User: The target is a plastocyanin-like domain-containing protein from Betaproteobacteria.

Target sequence: MGQMRFLINGRTFRMDEIAFDVKRGAVEIWSISNPTLGMPHPMHIHGFSFQVLERIGSPPQVAATARFGQGRTVSDLGWKDTVLVWPGETVRVAIDFAHDYPGDQTYVFHCHNLEHEDGGMMINFRVQT

Starting binder: QEYPFALAIIRLYKKDGKYYKQRILSYDSKGAPIEYGPPIELTKEQAEKVKKYFEPYNIFNIN

Reply: All structures and outcomes here are computed estimates, not measurements.

User: Binder F5 touches target M4, F6, M39 and H41, while L7, on the binder's first strand, touches target N34, H41, M43 and M121. Both form backbone hydrogen bonds. What does F5→T + L7→F do?

Reply: It is predicted to bind far worse, with no reliable placement. Lost aromatic packing or crowding at position 7 could be responsible. The starting binder remains the template.

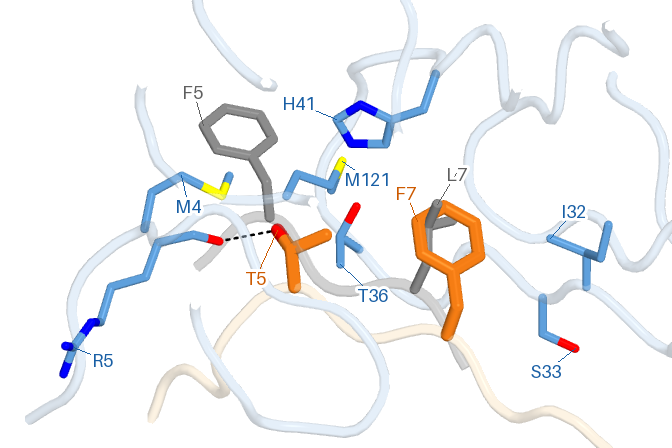
F5→T + L7→F near target M4, H41 and M121, with old side chains gray, new ones orange and target residues blue. Here and below, any dashes link polar atoms that lie close in one sampled model; only those that persist from model to model count as bonds in the text.

User: And R11→E + Y53→V? Binder R11 lies against target F20 and W30, hydrogen-bonds to D21's backbone and salt-bridges E28. Binder Y53, on the first helix, touches target I29 and L53.

Reply: This design is far inferior by the score, and its position is uncertain. Glutamate may repel target E28, though valine also offers less packing surface.

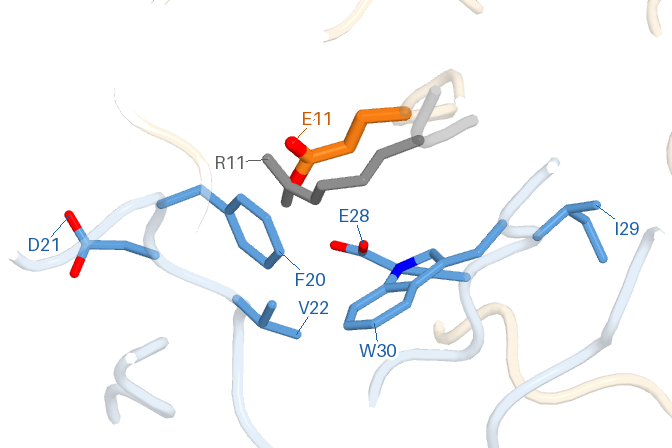
R11→E overlaid on the template pose, near target F20, E28 and W30.

User: Binder A32, in a loop, grazes target P35, and the binder's helical F54 covers target V27 and I29. What about A32→E + F54→L?

Reply: The pair is expected to hurt. No dependable complex emerges; perhaps leucine covers that hydrophobic patch less fully.

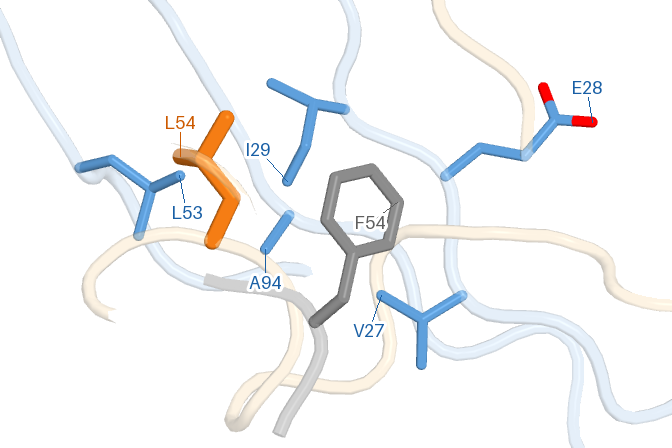
F54→L overlaid on the template pose, near target V27 and I29.

User: R11→I + Y36→K changes the salt-bridging arginine and a third-strand tyrosine hydrogen-bonded to target N9. How does it fare?

Reply: It is predicted to bind worse and cannot be placed confidently. Isoleucine cannot make arginine's polar contacts, but either mutation could contribute.

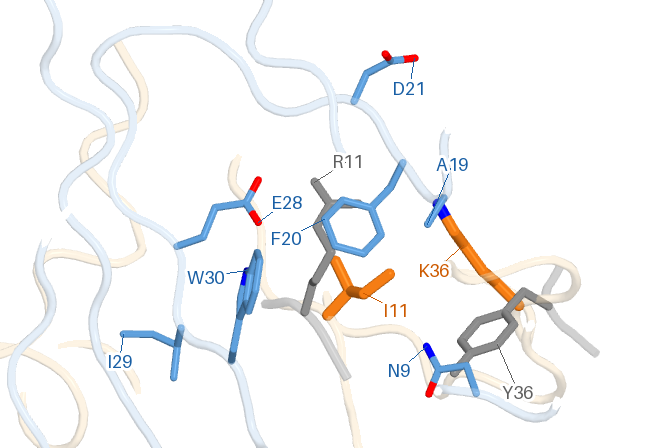
R11→I + Y36→K overlaid on the template pose, near target N9, F20 and E28.

User: What about E2→D + L12→I + Y13→K? Binder E2 touches target G2 and M4, binder L12 pairs with target I29, and binder Y13 touches target E28.

Reply: The score is essentially unchanged, so the template stays. Binder D2 meets target R5, while binder I12 and K13 keep their predecessors' contacts, suggesting some tolerance there. Binder V50 gains target I29, but binder Y36 loses its hydrogen bond.

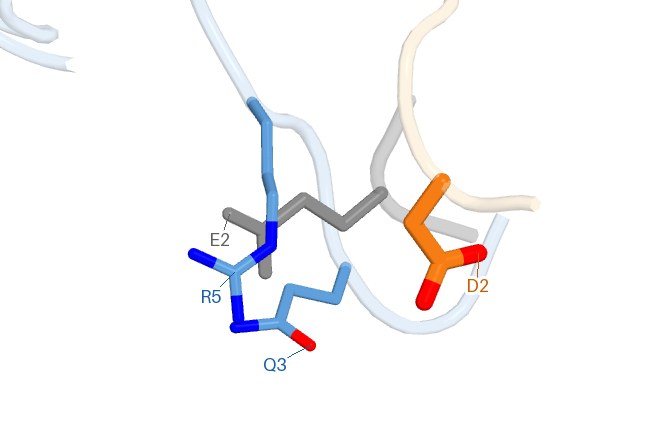
E2→D near target Q3 and R5, with the template superimposed.

User: Next is L7→M + D28→I. Binder L7 sits by target H41 and M43, while the binder's loop residue D28 has no lasting contact.

Reply: This is predicted to bind better and becomes the template. In a shifted pose, binder M7 adds target S33 and V85 but lacks leucine's backbone bonds, and binder I28 rests on target H116, G119 and M121. Binder I24 and S26 reach target F20 and I123, binder S29 bonds to target G119, and binder F5 loses some contacts. Broader hydrophobic packing probably helps, though neither mutation is tested alone.

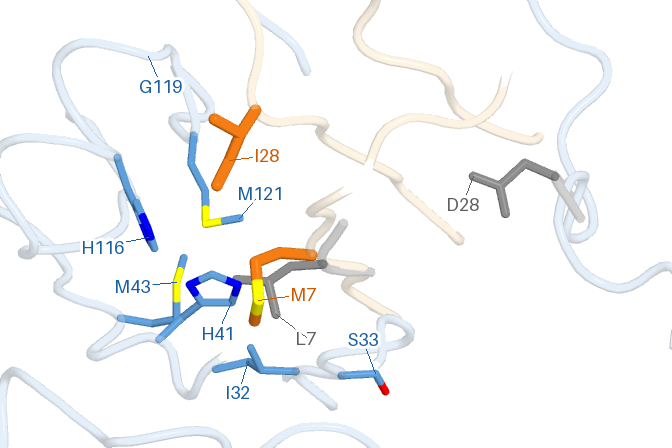
L7→M + D28→I near target H41, M43, H116 and M121.

User: And Y27→D + S29→D + E35→K? Binder S29 has that backbone bond, binder Y27 brushes target M4, G120 and M121, and binder E35 skims target R11 and T12.

Reply: It is inferior by the score. None of the new residues holds a contact, and the pose moves, separating binder I24, S26 and I28 from target F20, I123 and H116. Aspartates flanking position 28 may be costly to bury.

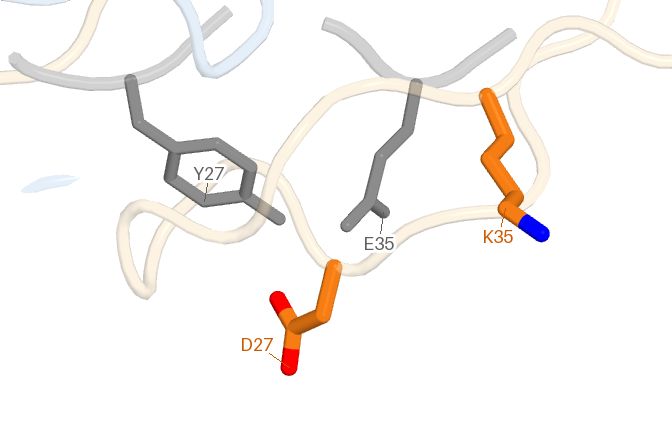
Y27→D + E35→K, with the template superimposed.

User: Binder K30 shares a backbone bond with target G119, binder N63 grazes target R72 and L77, and binder E35 is peripheral. What does K30→W + E35→A + N63→E do?

Reply: Predicted binding is about level, and the template is kept. Binder A35 touches target L7, while binder W30 and E63 find no steady partner. Added packing may offset the lost bonding to target G119.

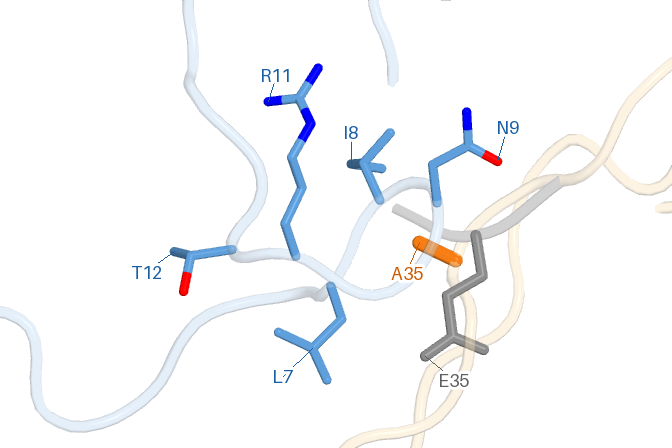
E35→A near target L7, R11 and T12.

User: What about F5→L + L12→A + I28→V? On the target, these residues currently touch G38, M39 and H41; I29; and the H116 patch, respectively.

Reply: It is expected to hurt greatly, leaving no trustworthy pose. Shrinking all three side chains plausibly removes too much packing.

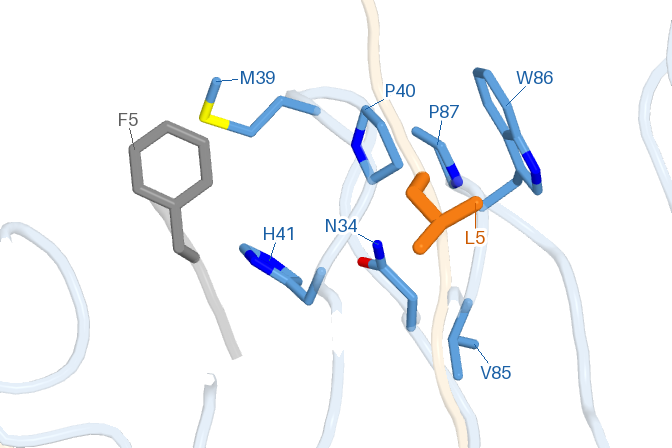
F5→L overlaid on the template pose, near target M39 and H41.

User: R11→I + E35→D alters the partner of target E28 and the glutamate skimming target T12. What happens?

Reply: The design is far inferior by the score, with its placement unresolved. Losing arginine's salt bridge and hydrogen bond seems a likelier cause than shortening a marginal contact.

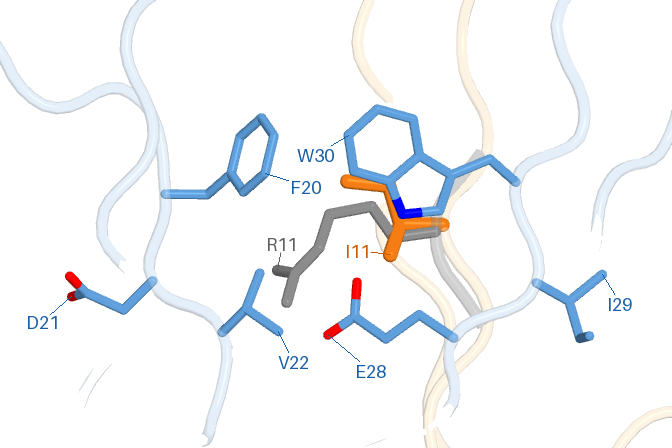
R11→I near target F20, D21, E28 and W30.

User: Binder I9 sits against target W30, F109 and I123, and binder I62 against target L53. How does I9→S + E35→I + I62→V fare?

Reply: It is predicted to bind much worse. No convincing arrangement appears. Small, polar serine probably suits that hydrophobic cluster poorly, although its effect is not isolated.

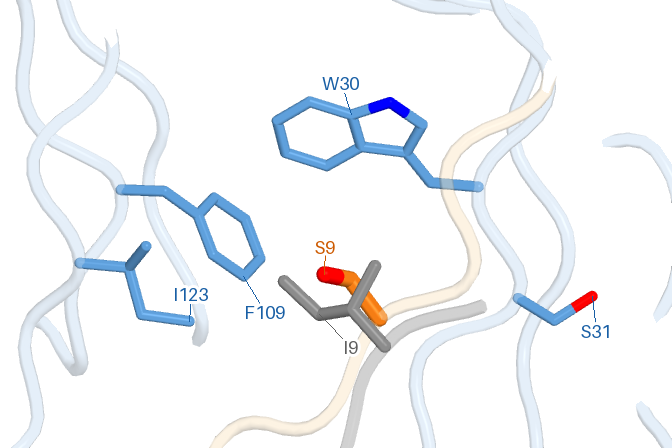
I9→S overlaid on the template pose, near target W30, F109 and I123.

User: And I28→N + E35→S, changing the isoleucine on target H116, G119 and M121 along with the peripheral glutamate?

Reply: This is expected to hurt. Neither replacement keeps a stable contact, and the binder shifts, losing its I24 and S26 packing while its F5 regains earlier contacts. That suggests a hydrophobic residue at 28 helps hold the template's pose.

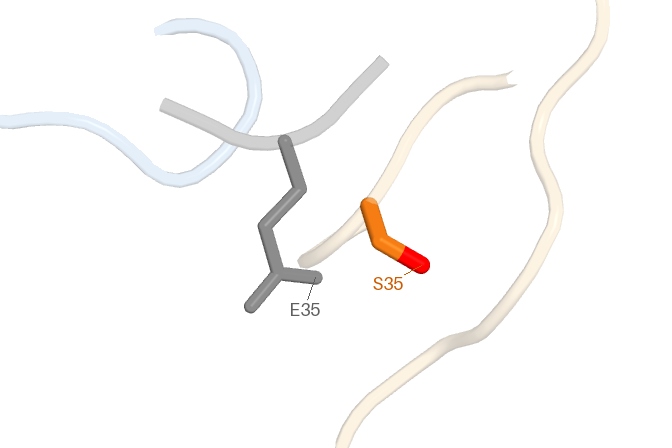
E35→S, with the template superimposed.

User: What does R11→M + L12→V + F54→W do? Together, the old residues cover target V27, E28, I29 and W30.

Reply: By the score, it is greatly inferior. The binder docks differently, its M11 against target G2 to M4, its V12 bonded to target Q3, and its W54 scarcely reaching that glutamine. Losing the salt bridge or adding bulk may disfavor the original site.

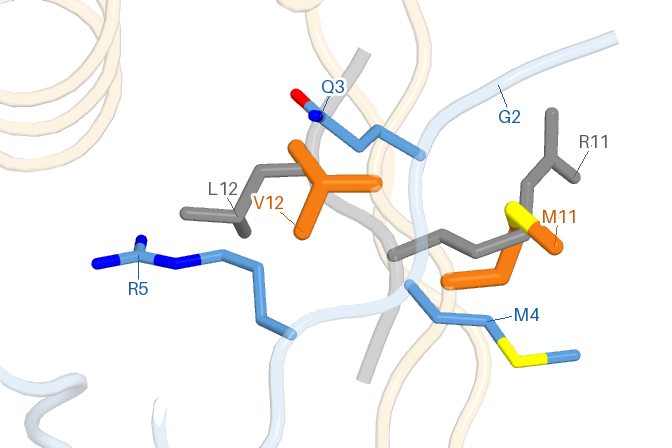
R11→M + L12→V near target G2, Q3 and M4, with the template superimposed.

User: Binder A8 pairs with target S33. S26, on the binder's second strand, bonds to target M122's backbone and touches I123. What about A8→E + S26→M?

Reply: It is superior by the score and becomes the template. Binder E8 keeps the backbone pairing, while binder M26 trades its hydrogen bond for packing against target M43, M121, M122 and I123. Methionine probably fills this hydrophobic surface better, though glutamate may contribute.

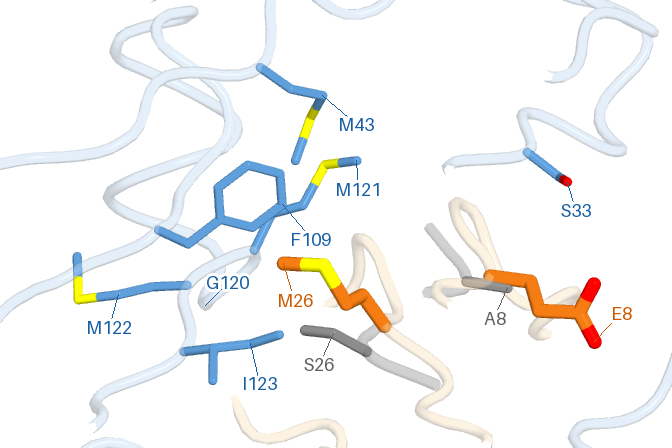
A8→E + S26→M near target S33, M43, M121 and I123.

User: How about M7→L + R11→W? Binder M7 reaches target M43, V85 and M121, and binder R11 still bridges to target E28.

Reply: Predicted binding is far worse, with no settled pose. Leucine is accommodated in the starting design, so suspicion falls on tryptophan, which is bulky and uncharged.

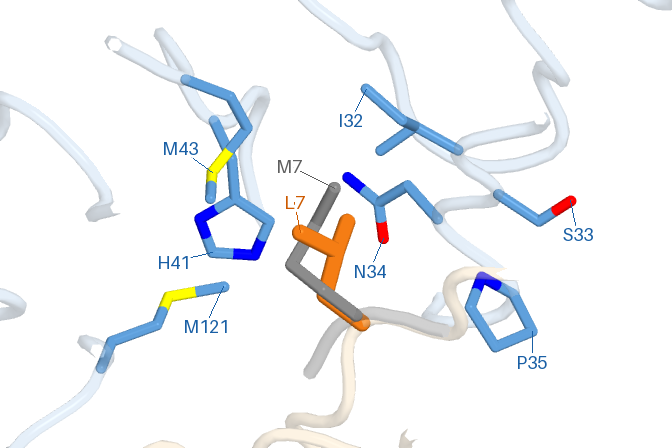
M7→L near target H41, M43 and M121.

User: And Y3→V + I34→M + Y36→R? Binder Y3 brushes target Q3 and M4, binder I34 pairs with target F13's backbone, and binder Y36 now touches target F13, A19 and I123.

Reply: These mutations are expected to help and are carried forward. Binder V3 has no persistent contact, while binder M34 keeps the pairing and adds packing against target F13. Binder R36 still touches target F13 and A19 and hydrogen-bonds to the backbones of target R11, I18 and A19. A better anchored third strand is the likely reason.

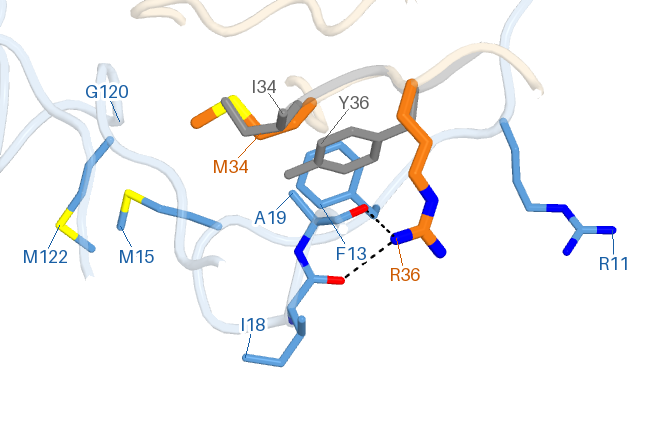
I34→M + Y36→R near target R11, F13, I18 and A19.

User: Which design is best overall?

Reply: The one carrying Y3→V + L7→M + A8→E + S26→M + D28→I + I34→M + Y36→R, which is predicted to bind far better than the start.

Its sequence: QEVPFAMEIIRLYKKDGKYYKQRILMYISKGAPMERGPPIELTKEQAEKVKKYFEPYNIFNIN

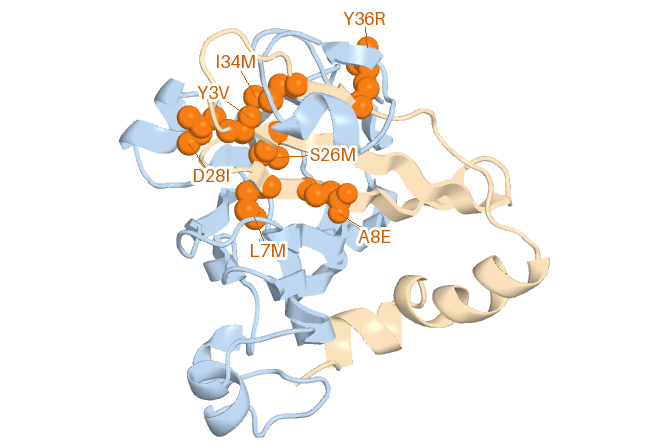
The final complex, with the target pale blue, the binder pale orange and mutated side chains as orange spheres.

User: What does this target want from a binder?

Reply: The predictions favor a binder strand whose positions 8, 10 and 12 pair with the backbone of target S33, S31 and I29. Along it, they favor hydrophobic I9 against target W30 and F109, and R11 against target E28; every design replacing that arginine is inferior by the score.

Since mutations come in groups, individual preferences are inferences. These point to binder M7, M26 and I28 around target M121, aromatic binder residues at 5, 53 and 54, binder M34 on target F13, and binder R36 bonding to the target's backbone. Binder position 13 appears tolerant. The predictions argue against polar residues at binder 9 or 28, aspartates flanking 28, and shrinking several hydrophobic contacts at once.